Student: The target is a YdhG-like domain-containing protein from Bacteroidota, possibly just one domain of it.

Its sequence is: MNKFQPVDFQDLDDLFAFLPEHELKIVEALRGLVYECIPQVKEKLSYNVPFFRLRKTVCFIWPGAVPWGGTFEGVQFGFTHGHLLTDETGYLDAGKRKYVRTKTFKSLKEIDFDQLRILLFEAAEIDAQKR

The starting design, a helical minibinder of 91 residues, is: NRKKEREEMNEYLKELIPIYEAETKALNIPELKKEEAKQLDKVADLQGKADKFLAHPELKDDPEAKAISSEMKPVVLHVLIIMEEIEKKSQ

Where does it sit?

Tutor: Across several target loops, bearing residues such as Trp68, Phe72 and Lys96, and the strands beside them. The effects on binding come from a computer model's assessment of the interface, so structures and outcomes alike are computed, not measured. Every replacement is in the binder, and each design is compared with the baseline, the best one so far.

Student: Take E15K. Glu15, in helix 1, has no lasting contact with the target.

Tutor: The prediction is essentially unchanged, so the baseline stays. Lysine finds no partner either, which probably explains why reversing the charge matters so little.

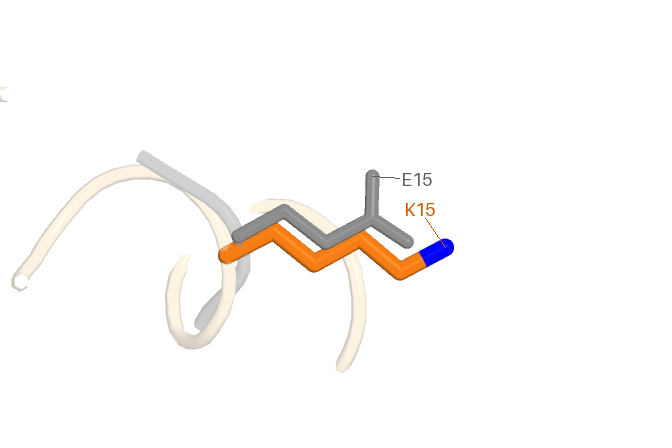
E15K, with the old side chain gray and the new one orange; target residues, blue in these close-ups, are too distant to appear here. Only one of the repeated predictions is pictured each time, with dashes for its possible hydrogen bonds; only those that persist from model to model count as bonds in the text.

Student: What about Q47A? Gln47, in helix 2, hydrogen-bonds to the target's Arg97 and the backbone of its Gly69.

Tutor: That is expected to hurt badly, and the model can no longer place the binder with confidence. Alanine's methyl group can form neither bond, so an anchor is probably lost.

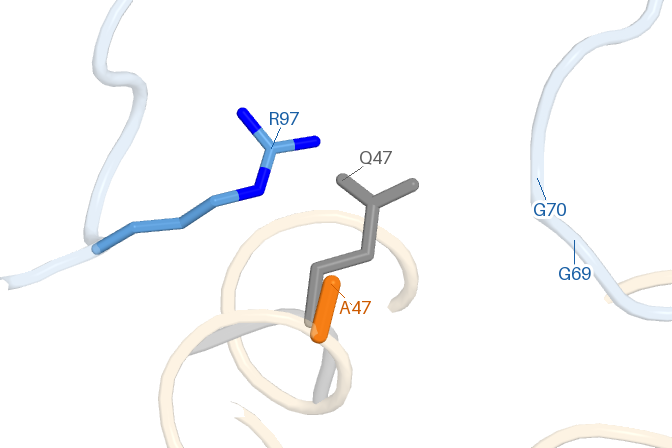
Q47A overlaid on the baseline pose, near target Gly69, Gly70 and Arg97.

Student: And L54M? Leu54, in helix 2, rests against the target's Tyr47, Phe60 and Val100.

Tutor: The modelled interface improves, and this becomes the baseline. Met54 touches Phe60 and Val100 and also reaches Phe51 and Trp62, though Tyr47 drops out in this model. A longer, unbranched side chain seems to fit further into this aromatic pocket.

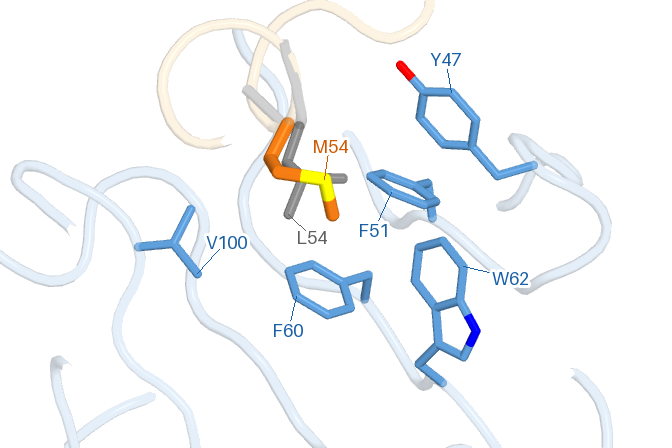
L54M among target Tyr47, Phe51, Phe60, Trp62 and Val100.

Student: Suppose we combine A44L and L80M. Ala44, in helix 2, lies against target Lys96, and Leu80, in helix 3, against target Phe72.

Tutor: The pair comes out far behind in the prediction, with no reliable placement. Leucine may crowd Lys96, or methionine may fit Phe72 poorly, but neither can be blamed separately.

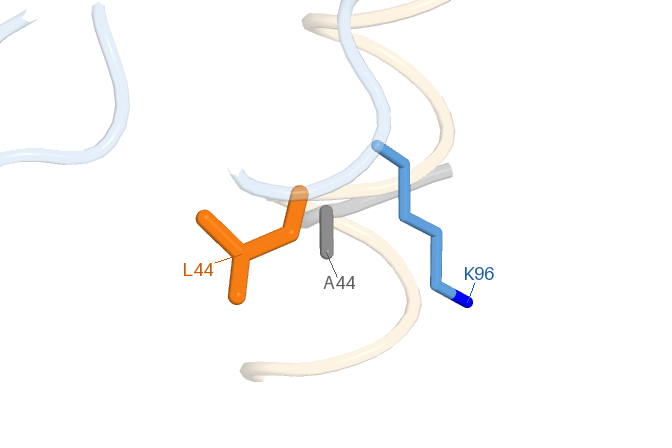
A44L overlaid on the baseline pose, beside target Lys96.

Student: How does D41E fare? Asp41, in helix 2, forms a salt bridge with target Lys96.

Tutor: It is expected to help, and Glu41 is carried forward. The bridge persists, while the binder's Leu13 and Lys73 gain contact with target Pro6, and its Leu80 with target Phe4. The extra methylene may let the binder settle differently, although that link is uncertain.

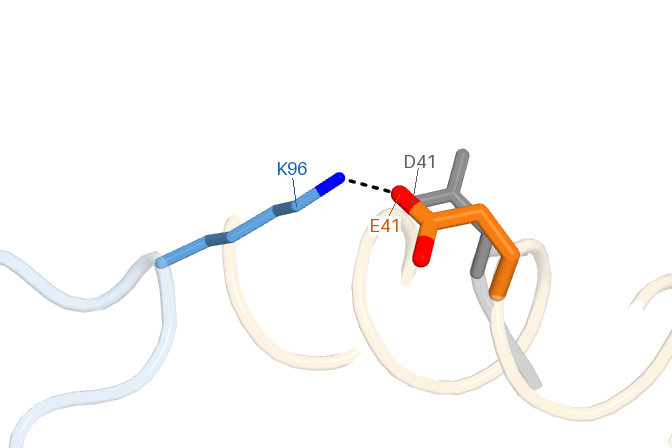
D41E beside target Lys96.

Student: What happens with Q47W? In this baseline, Gln47 hydrogen-bonds to the backbone of target Gly69.

Tutor: The modelled interface deteriorates. Tryptophan keeps that bond and presses against the target's Trp62 and Gly69, but other contacts shift, and binder Val43 and Lys52 lose target Phe72 and Tyr99, respectively. The large ring may fit only by displacing its surroundings.

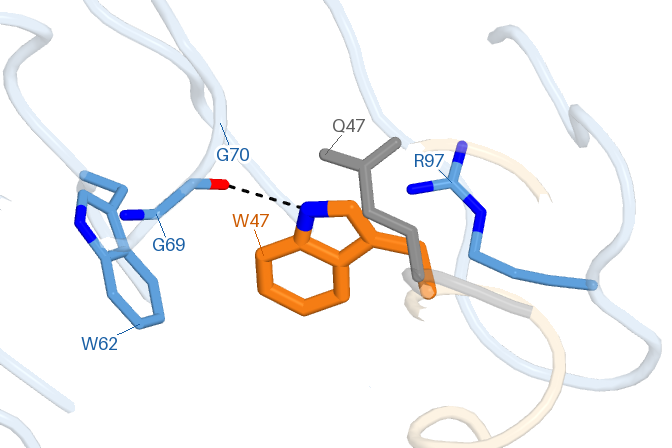
Q47W with target Trp62, Gly69, Gly70 and Arg97.

Student: Consider E58R. Glu58, in a binder loop, makes a salt bridge with target Arg53.

Tutor: The design comes out level, and the baseline stands. Arg58 has no persistent partner, so the bridge apparently contributes little, perhaps because water competes for exposed charges.

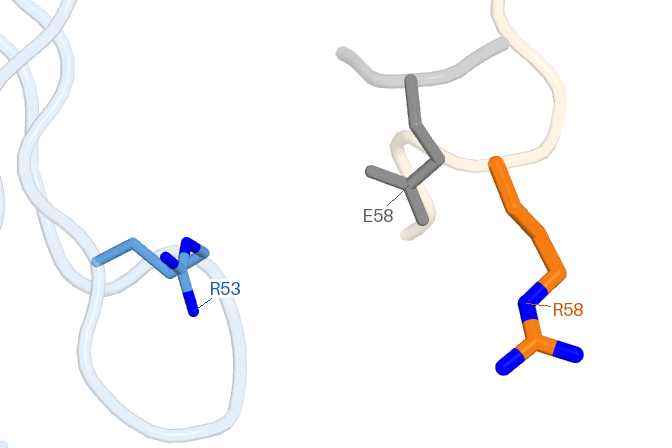
E58R near target Arg53.

Student: And K73Q? Lys73, in helix 3, lies against the target's Pro6 and Trp68.

Tutor: This one falls behind in the prediction. Glutamine keeps Trp68 but loses Pro6. Lysine's long hydrocarbon stem probably covers both rings better than a shorter side chain ending in an amide.

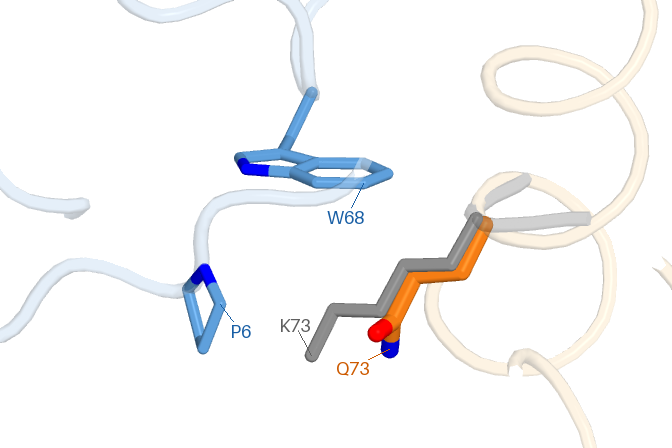
K73Q with target Pro6 and Trp68.

Student: What does E41N do, given Glu41's salt bridge with target Lys96?

Tutor: It makes no appreciable difference to the prediction, and Glu41 stays. Neutral asparagine only grazes Lys96, so the bridge looks dispensable. The contacts therefore don't really explain why glutamate outdoes aspartate.

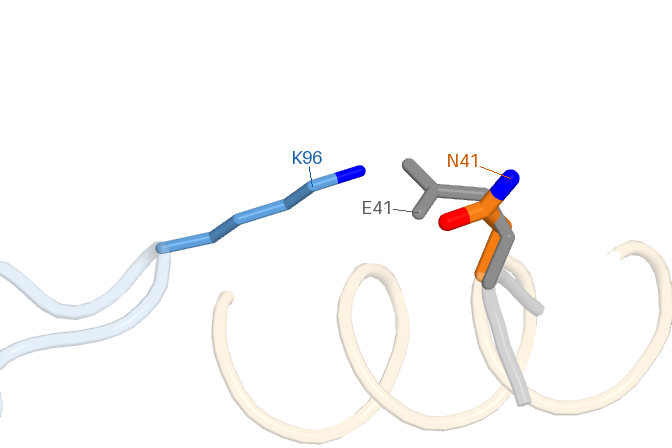
E41N beside target Lys96.

Student: How about K14S with K73W? Lys14, in helix 1, touches target Gln5, and Lys73 touches target Pro6 and Trp68.

Tutor: The modelled interface holds steady, so neither is adopted. Ser14 makes no lasting contact, while Trp73 covers both of lysine's partners. Position 73 seems not to require a charge, though a gain at one site could mask a loss at the other.

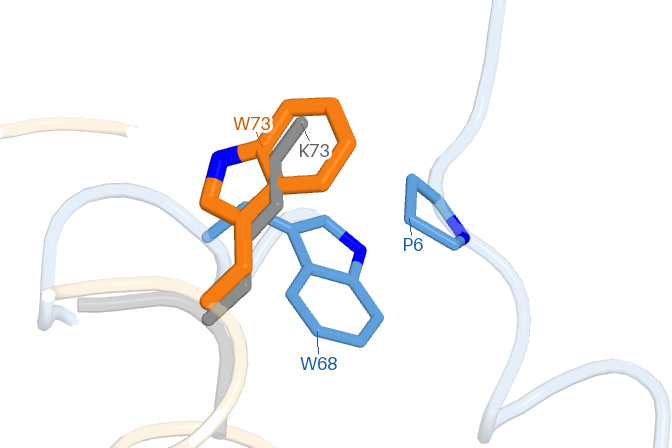
K73W with target Pro6 and Trp68.

Student: Take L77F. Leu77, in helix 3, sits against target Phe4.

Tutor: It is expected to hurt. Phe77 keeps Phe4 and adds target Trp68, but the binder's Lys73 loses target Pro6. The ring may crowd a neighbouring contact, so an extra partner need not mean a better fit.

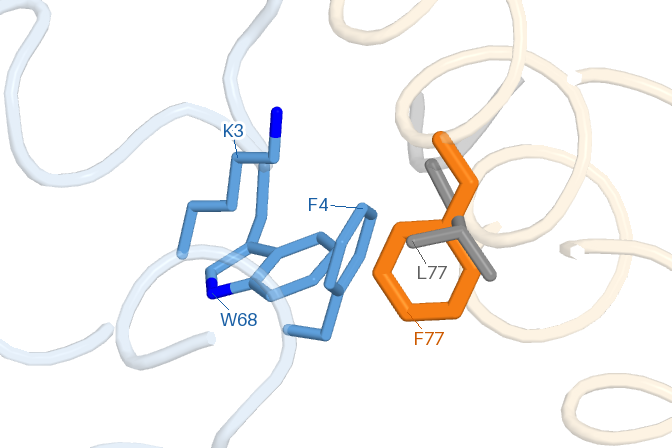
L77F with target Lys3, Phe4 and Trp68.

Student: What of Q47E, where Gln47 has its bond to the target's Gly69 backbone?

Tutor: The prediction puts it behind the baseline. Glutamate gains a salt bridge with target Arg97 but loses the backbone bond, plausibly because it cannot donate a hydrogen bond as an amide can. With alanine and tryptophan also behind, this position seems to need both a donor and a moderate size.

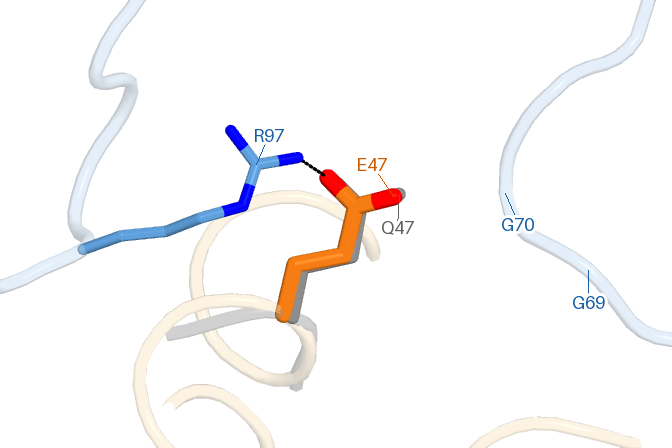
Q47E with target Gly69, Gly70 and Arg97.

Student: Now A55M with K73F. Ala55, in helix 2, only brushes the target's Thr57, Thr80, His81, Tyr99 and Val100, while Lys73 lies against target Pro6 and Trp68.

Tutor: Together they are expected to help, and both enter the baseline. Met55 settles against Thr80, His81 and Tyr99, and its backbone hydrogen-bonds to Thr57. Phe73 lies against Pro6 and Trp68. Filling the space beside alanine and setting a ring against rings are both plausible gains, but the credit cannot be divided.

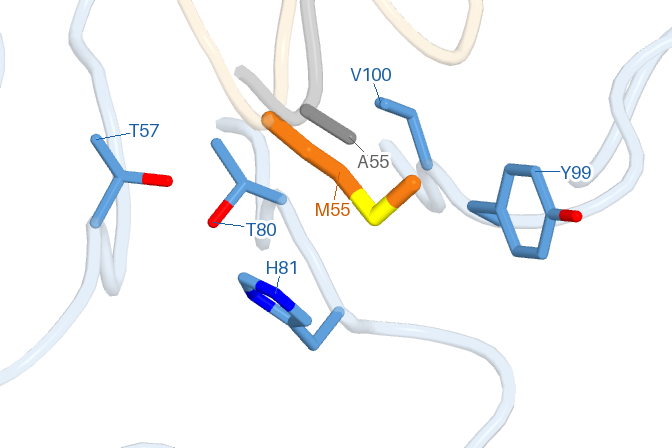
A55M among target Thr57, Thr80, His81, Tyr99 and Val100.

Student: And V79L? Val79, in helix 3, contacts target Phe72.

Tutor: Here the modelled interface deteriorates. Leucine meets target Thr71 instead of Phe72, and binder Leu13 loses target Trp68. Compact valine probably fits against the ring in a way the longer side chain cannot.

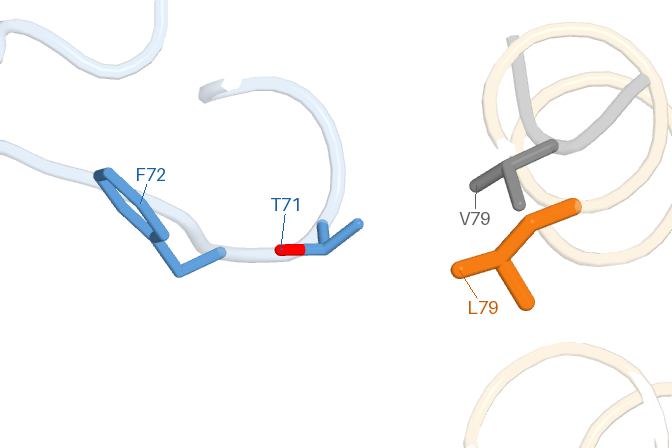
V79L with target Thr71 and Phe72.

Student: What about M55Q? Met55 touches the target's Thr80, His81 and Tyr99, with a backbone bond to Thr57.

Tutor: The two are about even in the prediction, and Met55 stays. Glutamine keeps all those contacts and adds a hydrogen bond to the backbone of Thr80. Reach may matter more than polarity here, with the new bond perhaps just repaying the cost of shedding water.

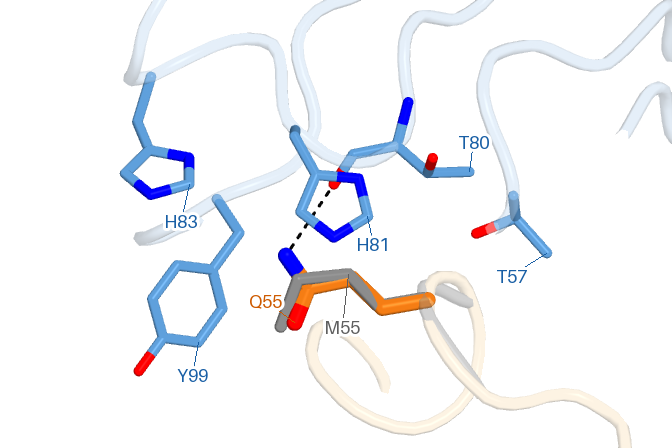
M55Q with target Thr57, Thr80, His81, His83 and Tyr99.

Student: How does I17L compare? Ile17, in helix 1, rests on target Phe4.

Tutor: It is expected to be neutral, leaving the baseline as it is. Leucine rests on Phe4 too, suggesting that either branched shape supplies enough nonpolar surface.

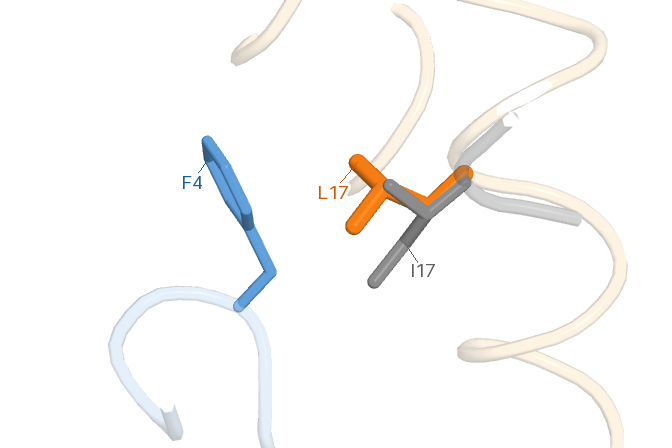
I17L beside target Phe4.

Student: And E41Y, replacing the glutamate that pairs with target Lys96?

Tutor: The modelled interface deteriorates sharply, and the binder has no dependable position. Since asparagine is tolerated, losing the charge is an unlikely explanation. The bulky, rigid ring is the likelier problem.

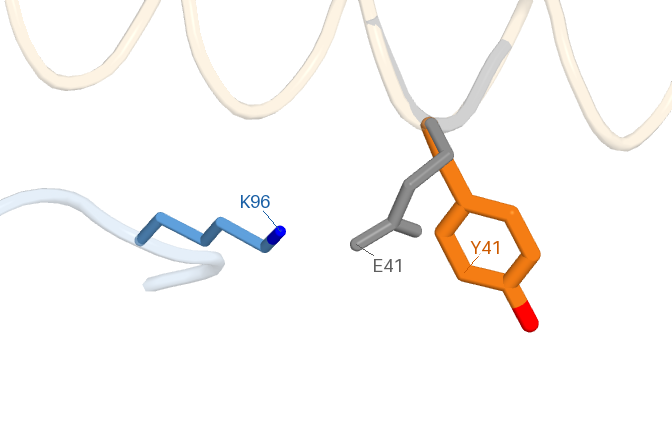
E41Y overlaid on the baseline pose, beside target Lys96.

Student: Suppose we pair F53H with M54L, both in helix 2. Phe53 bonds through its backbone to target Tyr47, and Met54 touches the target's Tyr47, Phe51, Phe60, Trp62 and Val100.

Tutor: The prediction hardly moves, so the baseline holds. His53 makes only glancing contact with Tyr47, and Leu54 gives up Phe51 and Trp62. Given methionine's earlier advantage, the contacts don't explain this tie. Histidine might compensate, or the replacements adopted since might make methionine less important.

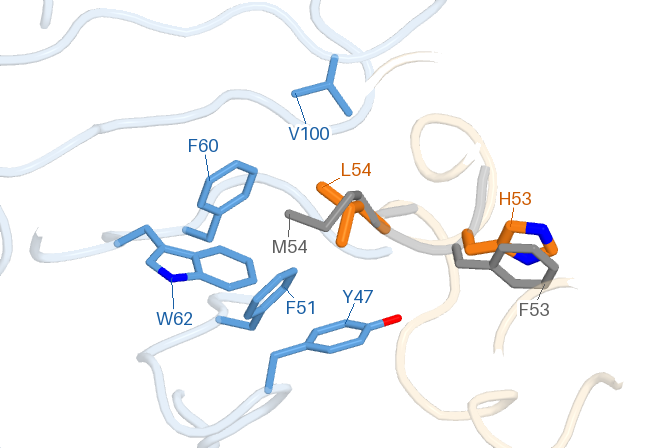
M54L and F53H with target Tyr47, Phe51, Phe60, Trp62 and Val100.

Student: What does E84S do? Glu84, in helix 3, forms a salt bridge with target Lys3.

Tutor: It comes out neither ahead nor behind, and Glu84 stays. Serine scarcely reaches Lys3, so this charge pair also seems to add little.

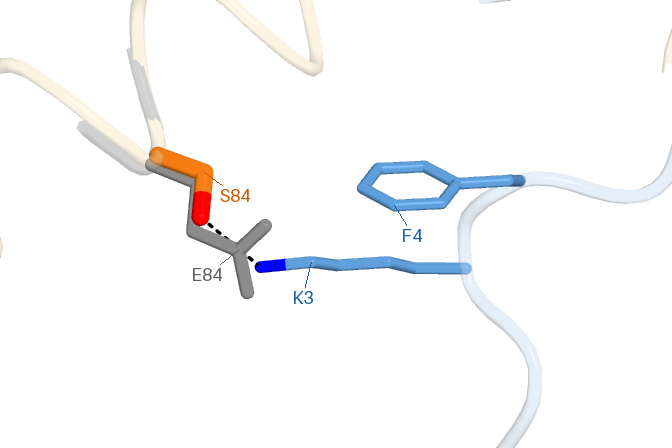
E84S near target Lys3 and Phe4.

Student: Which design is best overall?

Tutor: The one carrying D41E, L54M, A55M and K73F. It comes out far ahead of the start in the prediction, with a confidently modelled interface, though whether it really binds is unknown.

Its sequence is: NRKKEREEMNEYLKELIPIYEAETKALNIPELKKEEAKQLEKVADLQGKADKFMMHPELKDDPEAKAISSEMFPVVLHVLIIMEEIEKKSQ

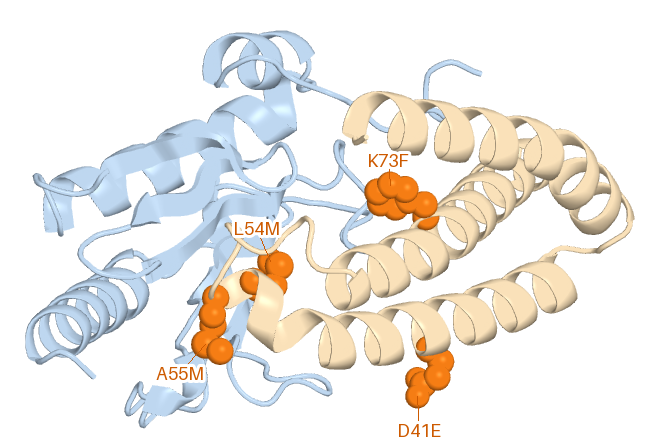
The final complex, with the target pale blue, the binder pale orange and side chains that differ from the start as orange spheres.

Student: So what does this target want from a binder?

Tutor: The predictions favor well-fitted nonpolar contacts around a precise polar anchor. That anchor is binder Gln47, bonded to the target's Gly69 backbone. Binder Asp51 also bonds to the backbone of target Lys98, Tyr99 and Val100, although no design tests it.

On the binder's helix 2, they favor flexible methionine at 54 for the pocket around target Phe51, Phe60 and Trp62, though leucine ties when paired with His53. At 55, methionine or glutamine reaches target Thr80, His81 and Tyr99. Glutamate or asparagine suits 41, near target Lys96.

On helix 3, position 73 appears to suit a side chain spanning target Pro6 and Trp68, such as phenylalanine, whose benefit is seen only together with Met55. Leucine at 77 suits target Phe4, and valine at 79 suits target Phe72.

The predictions argue against alanine, tryptophan or glutamate at 47, tyrosine at 41, glutamine at 73, extra bulk at 77 or 79, and A44L combined with L80M. The salt bridges from binder positions 41, 58 and 84 each look dispensable, so the predictions favor attending to shape and the backbone bond at 47 before pairing charges.